A lone tryptophan marked the binding site on ParE, a plasmid stabilization system protein from Verrucomicrobiaceae, on a largely helical surface that mixed hydrophobic, amide and acidic side chains. A nanobody directed at this site was edited stepwise, each candidate being compared with the best design so far, termed the reference. All structures and binding outcomes were computed, not measured.

Target: MVYHRLVQADLDQAWHYYEDASAGLGDQFFAEFLEMIAAIQRHPQRWGFASRGRRLAQFKRFPYKKMLYRVEAERIKVLVVKHQKRRPSYGDGRY

Starting nanobody: DVQLQASGGGSVQAGGSLRLSCVASQNISSINILGWYRQVPGSQRERVALIFGSRAYYAGSVEGRFTISRDNAKNSIYLQMNNLKPEDSAVYYCRADSDGVYWGQGTQVTVSS

Co-folded model of the target and the binder:
């Protein structure tokens, strides 16, 4: 599993957003992110395609957040973690 | 495969300090997710501290007392634990996410009042 260099900024923005709403909520978001990563590692094709060969995983407990990832021959690459109201093109330059 | 070797646990009185170390078998400079978890008997492992890229995230119960760090040159992850409390007693496990999730063997921390 590898991560695009801007995914850290995506997660940091999400963590601060949820911490501002309620203390500890950012940690709960990050816990679900890690659970989704583990699920993708076990079943890389678990979620369906969105566009440009990327798969779209929607958070369950935090349903306003979505993750875009790509299954490659020898690895899985996480490209974007975004709010669902972000422009559809957000992160499209991340390949 | 990443192999992780944890050390630095021991017995300490409340208010004391310990520094946990975790040495990786491979270069960790490209690893984005590194962390420390702990487990008491009968419970699931819980996150204590996690590094993602350049940012550290802490459980509320340890924030301000514990500091996670990495030394890429030594392929090592550290947990500095200050002002230890009896409720911090647990087996501490280091974690690295690479092509999978990898765990150290654990190191026991015991804090007596």
């Amino acid at each position: 599993m590898v991560y695009h260099r801007l995914v850290q900024a995506d997660l940091d923005q999400a963590w601060h957003y949820y911490e501002d709403a309620s203390a500890g909520l950012g940690d709960q978001f990050f816990a679900e992110f890690l659970e989704m990563i583990a699920a993708i590692q076990r079943h890389p094709q678990r979620w369906g395609f969105a566009s440009r060969g990327r798969r779209l995983a929607q958070f369950k407990r935090f349903p306003y957040k979505k993750m875009l990832y790509r299954v490659e021959a020898e690895r899985i690459k996480v490209l974007v973690v975004k709010h669902q109201k972000r422009r559809p093109s957000y992160g499209d330059g991340r390949y | 495969d990443v192999q992780l070797q944890a050390s630095g646990g021991g017995s300490v009185q409340a208010g004391g300090s310990l520094r946990l170390s975790c040495v990786a078998s491979q270069n960790i400079s490209s690893i984005n997710i590194l962390g420390w978890y702990r487990q008491v008997p009968g419970s699931q492992r819980e996150r204590v501290a996690l590094i993602f890229g350049s940012r550290a995230y802490y459980a509320g119960s340890v924030e301000g007392r514990f500091t996670i760090s990495r030394d890429n040159a030594k392929n090592s992850i550290y947990l500095q634990m200050n002002n230890l409390k009896p409720e911090d007693s647990a087996v501490y496990y280091c974690r690295a996410d690479s092509d999978g999730v990898y765990w150290g063997q654990g190191t026991q921390v015991t804090v007596s009042s």

Numbering was sequential along each chain, and all edits were in the binder.

## Candidate 1

For F52M with Y58T, the predicted binding verdict was unfavorable. In CDR2, Phe52 had rested against target Tyr3, Val7, Gln8, Leu11, Phe30 and Phe33, whereas Tyr58 only grazed target Asp27. The candidate could not be placed reliably, leaving the cause unresolved.

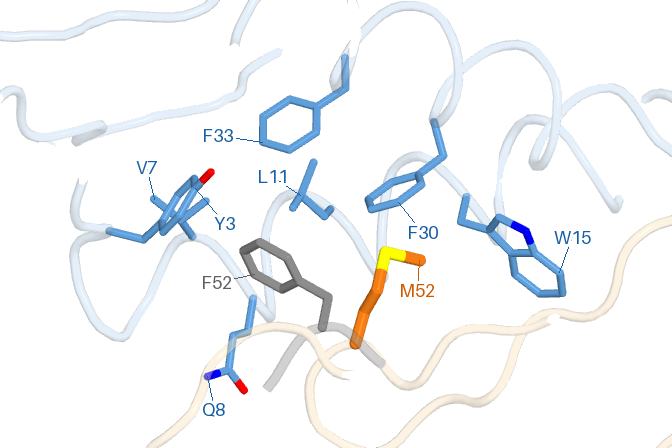
F52M near target Leu11, Phe30 and Phe33, with the old side chain gray, the new one orange and target residues blue. Each close-up shows one of several predicted models, with close polar atoms joined by dashes; some don't hold up in repeat predictions, and the text doesn't count them.

## Candidate 2

The A59M/R95S variant was expected to bind less avidly than the reference. Ala59 (CDR2) and Arg95 (CDR3) had only brushed target Asp27 and Leu34, respectively. These marginal contacts did not explain the loss, and the new pose was uncertain.

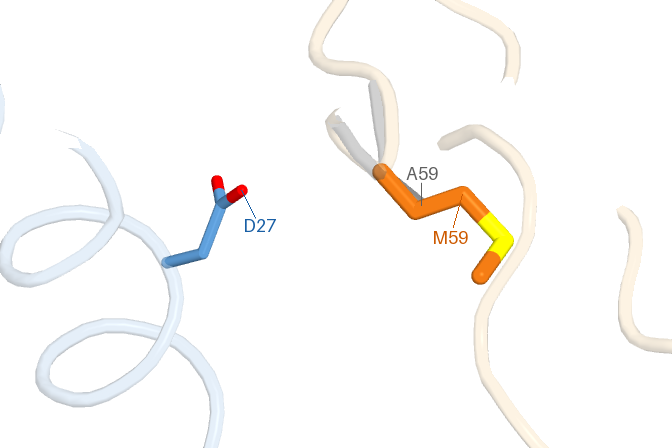
A59M, overlaid on the reference pose, near target Asp27.

## Candidate 3

The computed call for S54G with Y57R was roughly flat binding. In CDR2, Gly54 gave up serine's hydrogen bonds to target Gln8. Arg57 replaced tyrosine's hydrogen bond to target Asp12 with a salt bridge and still met Phe30, although binder positions 55 and 57 both lost target Trp15. The charge pair may have offset these losses. Neither edit was retained.

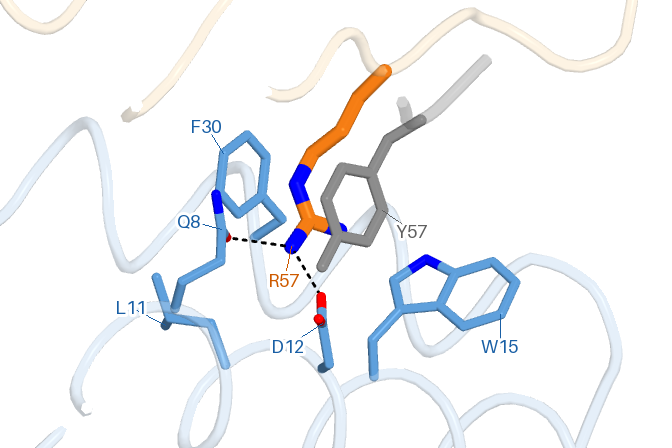
Y57R beside target Asp12, Trp15 and Phe30.

## Candidate 4

Taken as a pair, N32S and R55F were predicted to loosen binding. Asn32 (CDR1) had contacted target Tyr3, while Arg55 (CDR2) had lain against target Trp15 and formed a salt bridge with Asp12. Without a dependable pose, the cause remained unclear.

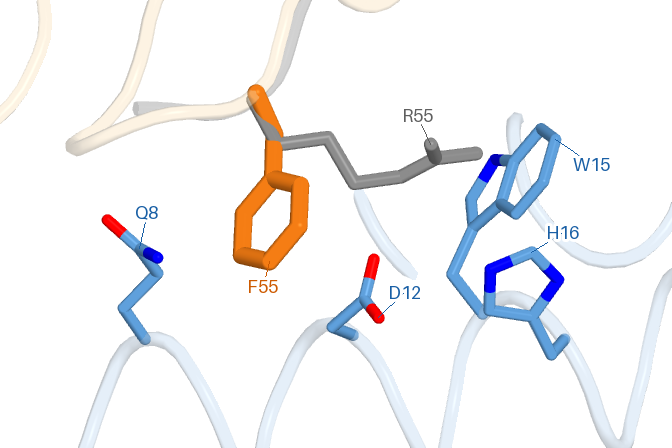
R55F, overlaid on the reference pose, near target Asp12 and Trp15.

## Candidate 5

For the F52R/G100R variant, modelled affinity declined sharply. Gly100 (CDR3) had scarcely reached target Gln41, whereas Phe52 had occupied a mostly hydrophobic patch. Burying a charge there was plausibly costly, though no reliable pose emerged to show it.

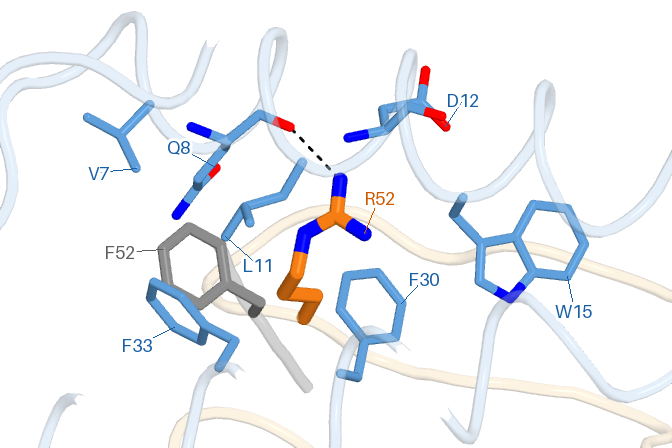
F52R among target Leu11, Phe30 and Phe33.

## Candidate 6

Upon I33R and G53S, the complex was predicted to form far less readily. Ile33 (CDR1) had leaned on target Tyr3, and Gly53 (CDR2) had skimmed target Gln8. Larger, more polar side chains may have fitted poorly, but their placement was uncertain.

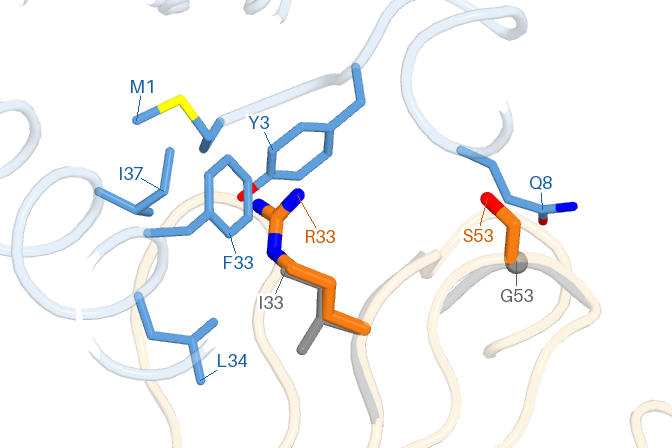
I33R and G53S, overlaid on the reference pose, near target Tyr3, Gln8 and Leu34.

## Candidate 7

For N32W with Y57F, the computed binding verdict was unfavorable. Binder Asn32 had touched target Tyr3, and binder Tyr57 had hydrogen-bonded to Asp12 while resting on Trp15 and Phe30. Phenylalanine lacked the hydroxyl for that bond, a possible explanation that the uncertain pose could not confirm.

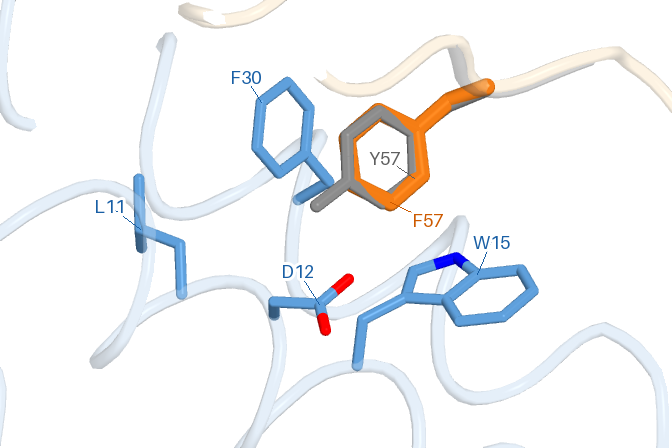
Y57F, overlaid on the reference pose, near target Asp12, Trp15 and Phe30.

## Candidate 8

The F52M/Y57N variant was expected to bind less avidly than the reference. Both edits removed rings that had contacted target Phe30, and asparagine was probably too short to reach target Asp12. The new contacts could not be established.

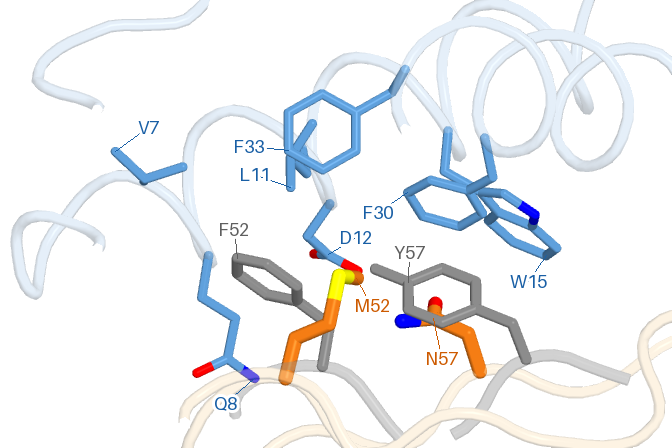
F52M and Y57N near target Asp12, Trp15 and Phe30.

## Candidate 9

The prediction for S98T with V101I was essentially flat binding. Both CDR3 positions had been peripheral. Thr98 gained a backbone-to-backbone hydrogen bond with target Met1, to no evident benefit, while Ile101, like valine, hardly met target Gln41. The starting design remained the reference.

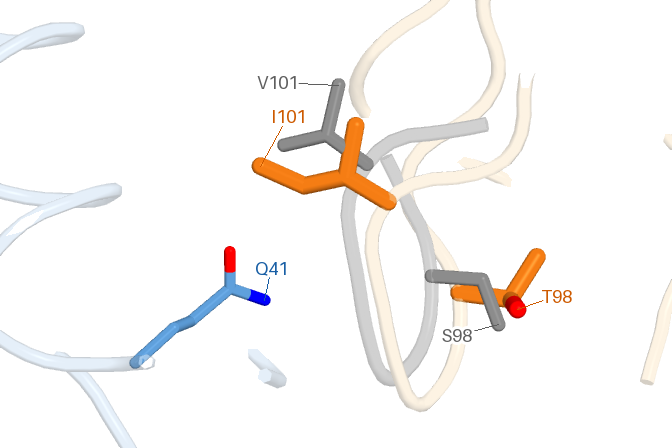
S98T and V101I near target Gln41.

## Candidate 10

Taken together, N32W and S54D were predicted to bind the target far more tightly. Where Asn32 had reached only target Tyr3, Trp32 also covered Val7, Gln8 and Leu11. Asp54 lost serine's hydrogen bonds to target Gln8. Binder Phe52 shifted its packing from target Gln8 to Leu34, and binder Arg55 from Trp15 to Gln8.

The broad indole plausibly buried more of the target helix, although N32W had not sufficed alongside Y57F, and neither edit was tested alone. Both were carried forward.

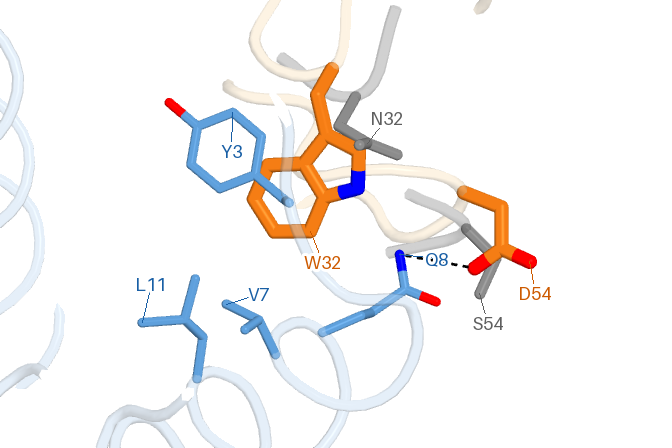
N32W and S54D beside target Tyr3, Val7, Gln8 and Leu11.

## Candidate 11

For the W32Q/G53R variant, computed affinity fell steeply. Gln32 kept only target Tyr3, and binder Phe52 moved its packing from Leu34 back to Gln8. Arg53 added a hydrogen bond to the target Tyr3 backbone and contacts with Arg5 and Gln8, which apparently could not replace the indole's coverage.

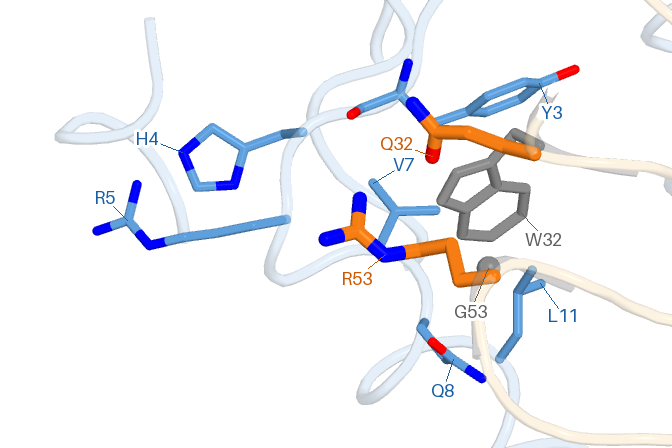
W32Q and G53R near target Tyr3, Arg5, Gln8 and Leu11.

## Candidate 12

Upon F52L and D99N, the complex was predicted to form more readily. Phe52 had contacted target Leu11, Phe30, Phe33 and Leu34, with a backbone hydrogen bond to Gln8; Leu52 kept only Phe30. Position 99 (CDR3) stayed at the fringe of target Gln41. The contacts did not explain the gain. Both edits entered the reference.

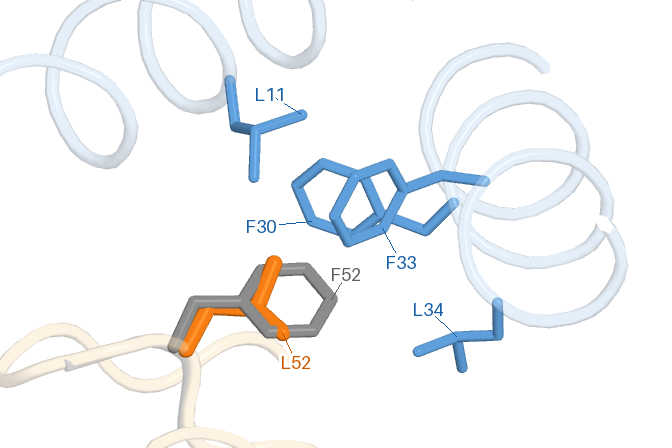
F52L among target Leu11, Phe30, Phe33 and Leu34.

## Candidate 13

For I33V with L52M, the modelled binding verdict was unfavorable. The shorter Val33 kept target Leu34 but lost Tyr3. Met52 reached target Phe33 as well as Phe30, while binder Leu50 (CDR2) lost Phe30. The forfeited packing may have outweighed methionine's added reach.

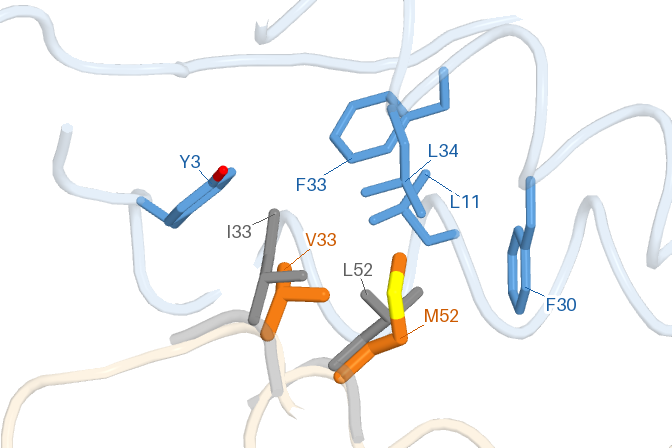
L52M and I33V near target Tyr3, Phe30, Phe33 and Leu34.

## Candidate 14

The D54N/Y57N variant was expected to bind far less avidly. In the current reference, Asp54 hydrogen-bonded to target Gln8 through both backbone and side chain; Asn54 kept only the backbone bond. Asn57 retained target Phe30 but lost Asp12 and Trp15, and binder Leu50 lost Phe30. A short amide apparently could not span the surface that tyrosine had covered.

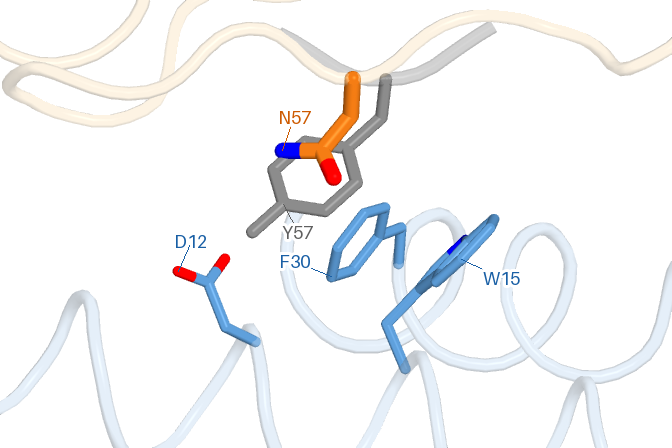
Y57N near target Asp12, Trp15 and Phe30.

## Candidate 15

The computed call for G53N with Y57F was sharply reduced binding. Phe57 preserved the packing against target Trp15 and Phe30 but not the hydrogen bond to Asp12, and binder Leu50 again lost Phe30. New hydrogen bonds joined binder Asn53 to target Gln8, and the backbone of binder Ser98 to that of Met1. The missing hydroxyl was a plausible cause, but every candidate replacing Gly53 had also fared much worse.

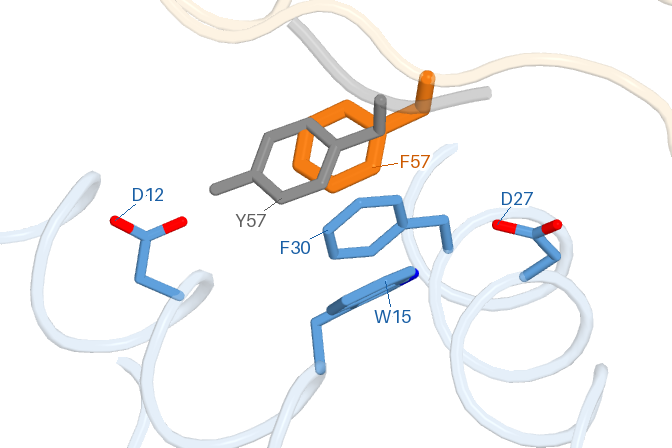
Y57F beside target Asp12, Trp15 and Phe30.

## Candidate 16

Taken as a pair, R55A and Y58L were predicted to tighten binding. Ala55 kept target Gln8 but surrendered arginine's salt bridge to Asp12, and Leu58, like tyrosine, only grazed target Asp27. Binder framework residue Arg47 lost its salt bridge to target Asp27 and gained contact with Leu34. That packing may have helped, but the contacts offered no clear explanation. Both edits were kept.

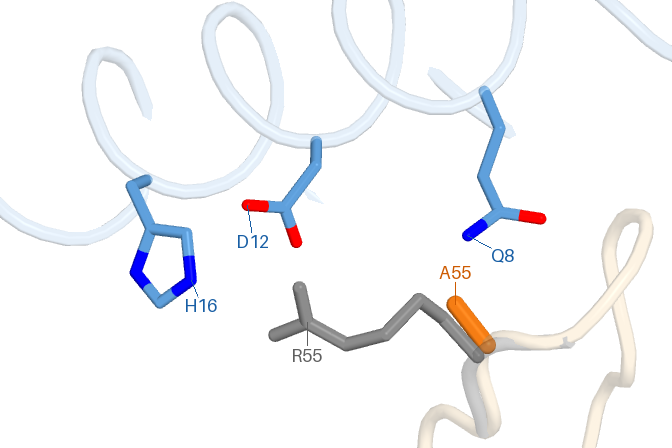
R55A near target Gln8, Asp12 and His16.

## Final design and target preferences

Candidate 16 was the best design, carrying N32W, F52L, S54D, R55A, Y58L and D99N. Its interface was modelled with confidence, and its predicted binding far exceeded that of the start.

Final nanobody: DVQLQASGGGSVQAGGSLRLSCVASQNISSIWILGWYRQVPGSQRERVALILGDAAYLAGSVEGRFTISRDNAKNSIYLQMNNLKPEDSAVYYCRADSNGVYWGQGTQVTVSS

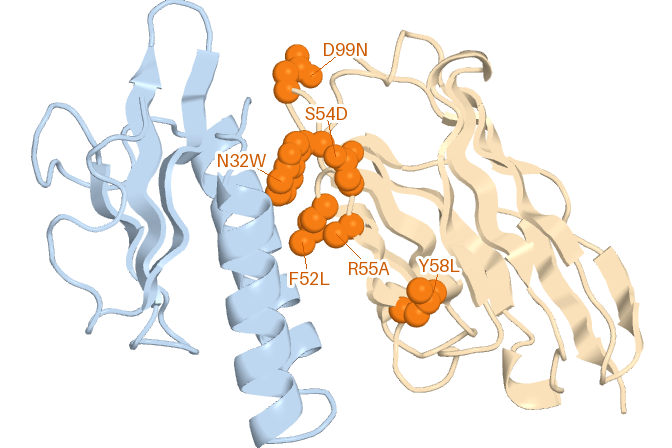
The final complex, with the target pale blue, the binder pale orange and side chains differing from the start as orange spheres.

The predictions favored a broad aromatic side chain at binder position 32, where tryptophan covered target Tyr3, Val7, Gln8 and Leu11. Branched aliphatic residues completed the hydrophobic face: Ile33 on target Tyr3 and Leu34, Leu50 on Phe30 and Leu34, and Leu52 on Leu11 and Phe30 in the final model. Position 57 appeared to need both packing and polar reach to target Asp12, which tyrosine supplied and arginine approximated. Binder Asp54 and Ala55 met target Gln8, while binder Arg47 hydrogen-bonded to the target Asp27 backbone, and the backbone of binder Ser98 to target Gln41. The original salt bridges were dispensable.

The predictions disfavored candidates with phenylalanine or asparagine at 57, arginine or methionine at 52, serine or glutamine at 32, or any tested replacement of Ile33 or Gly53. Because edits always came in pairs, these preferences for individual positions remained inferences.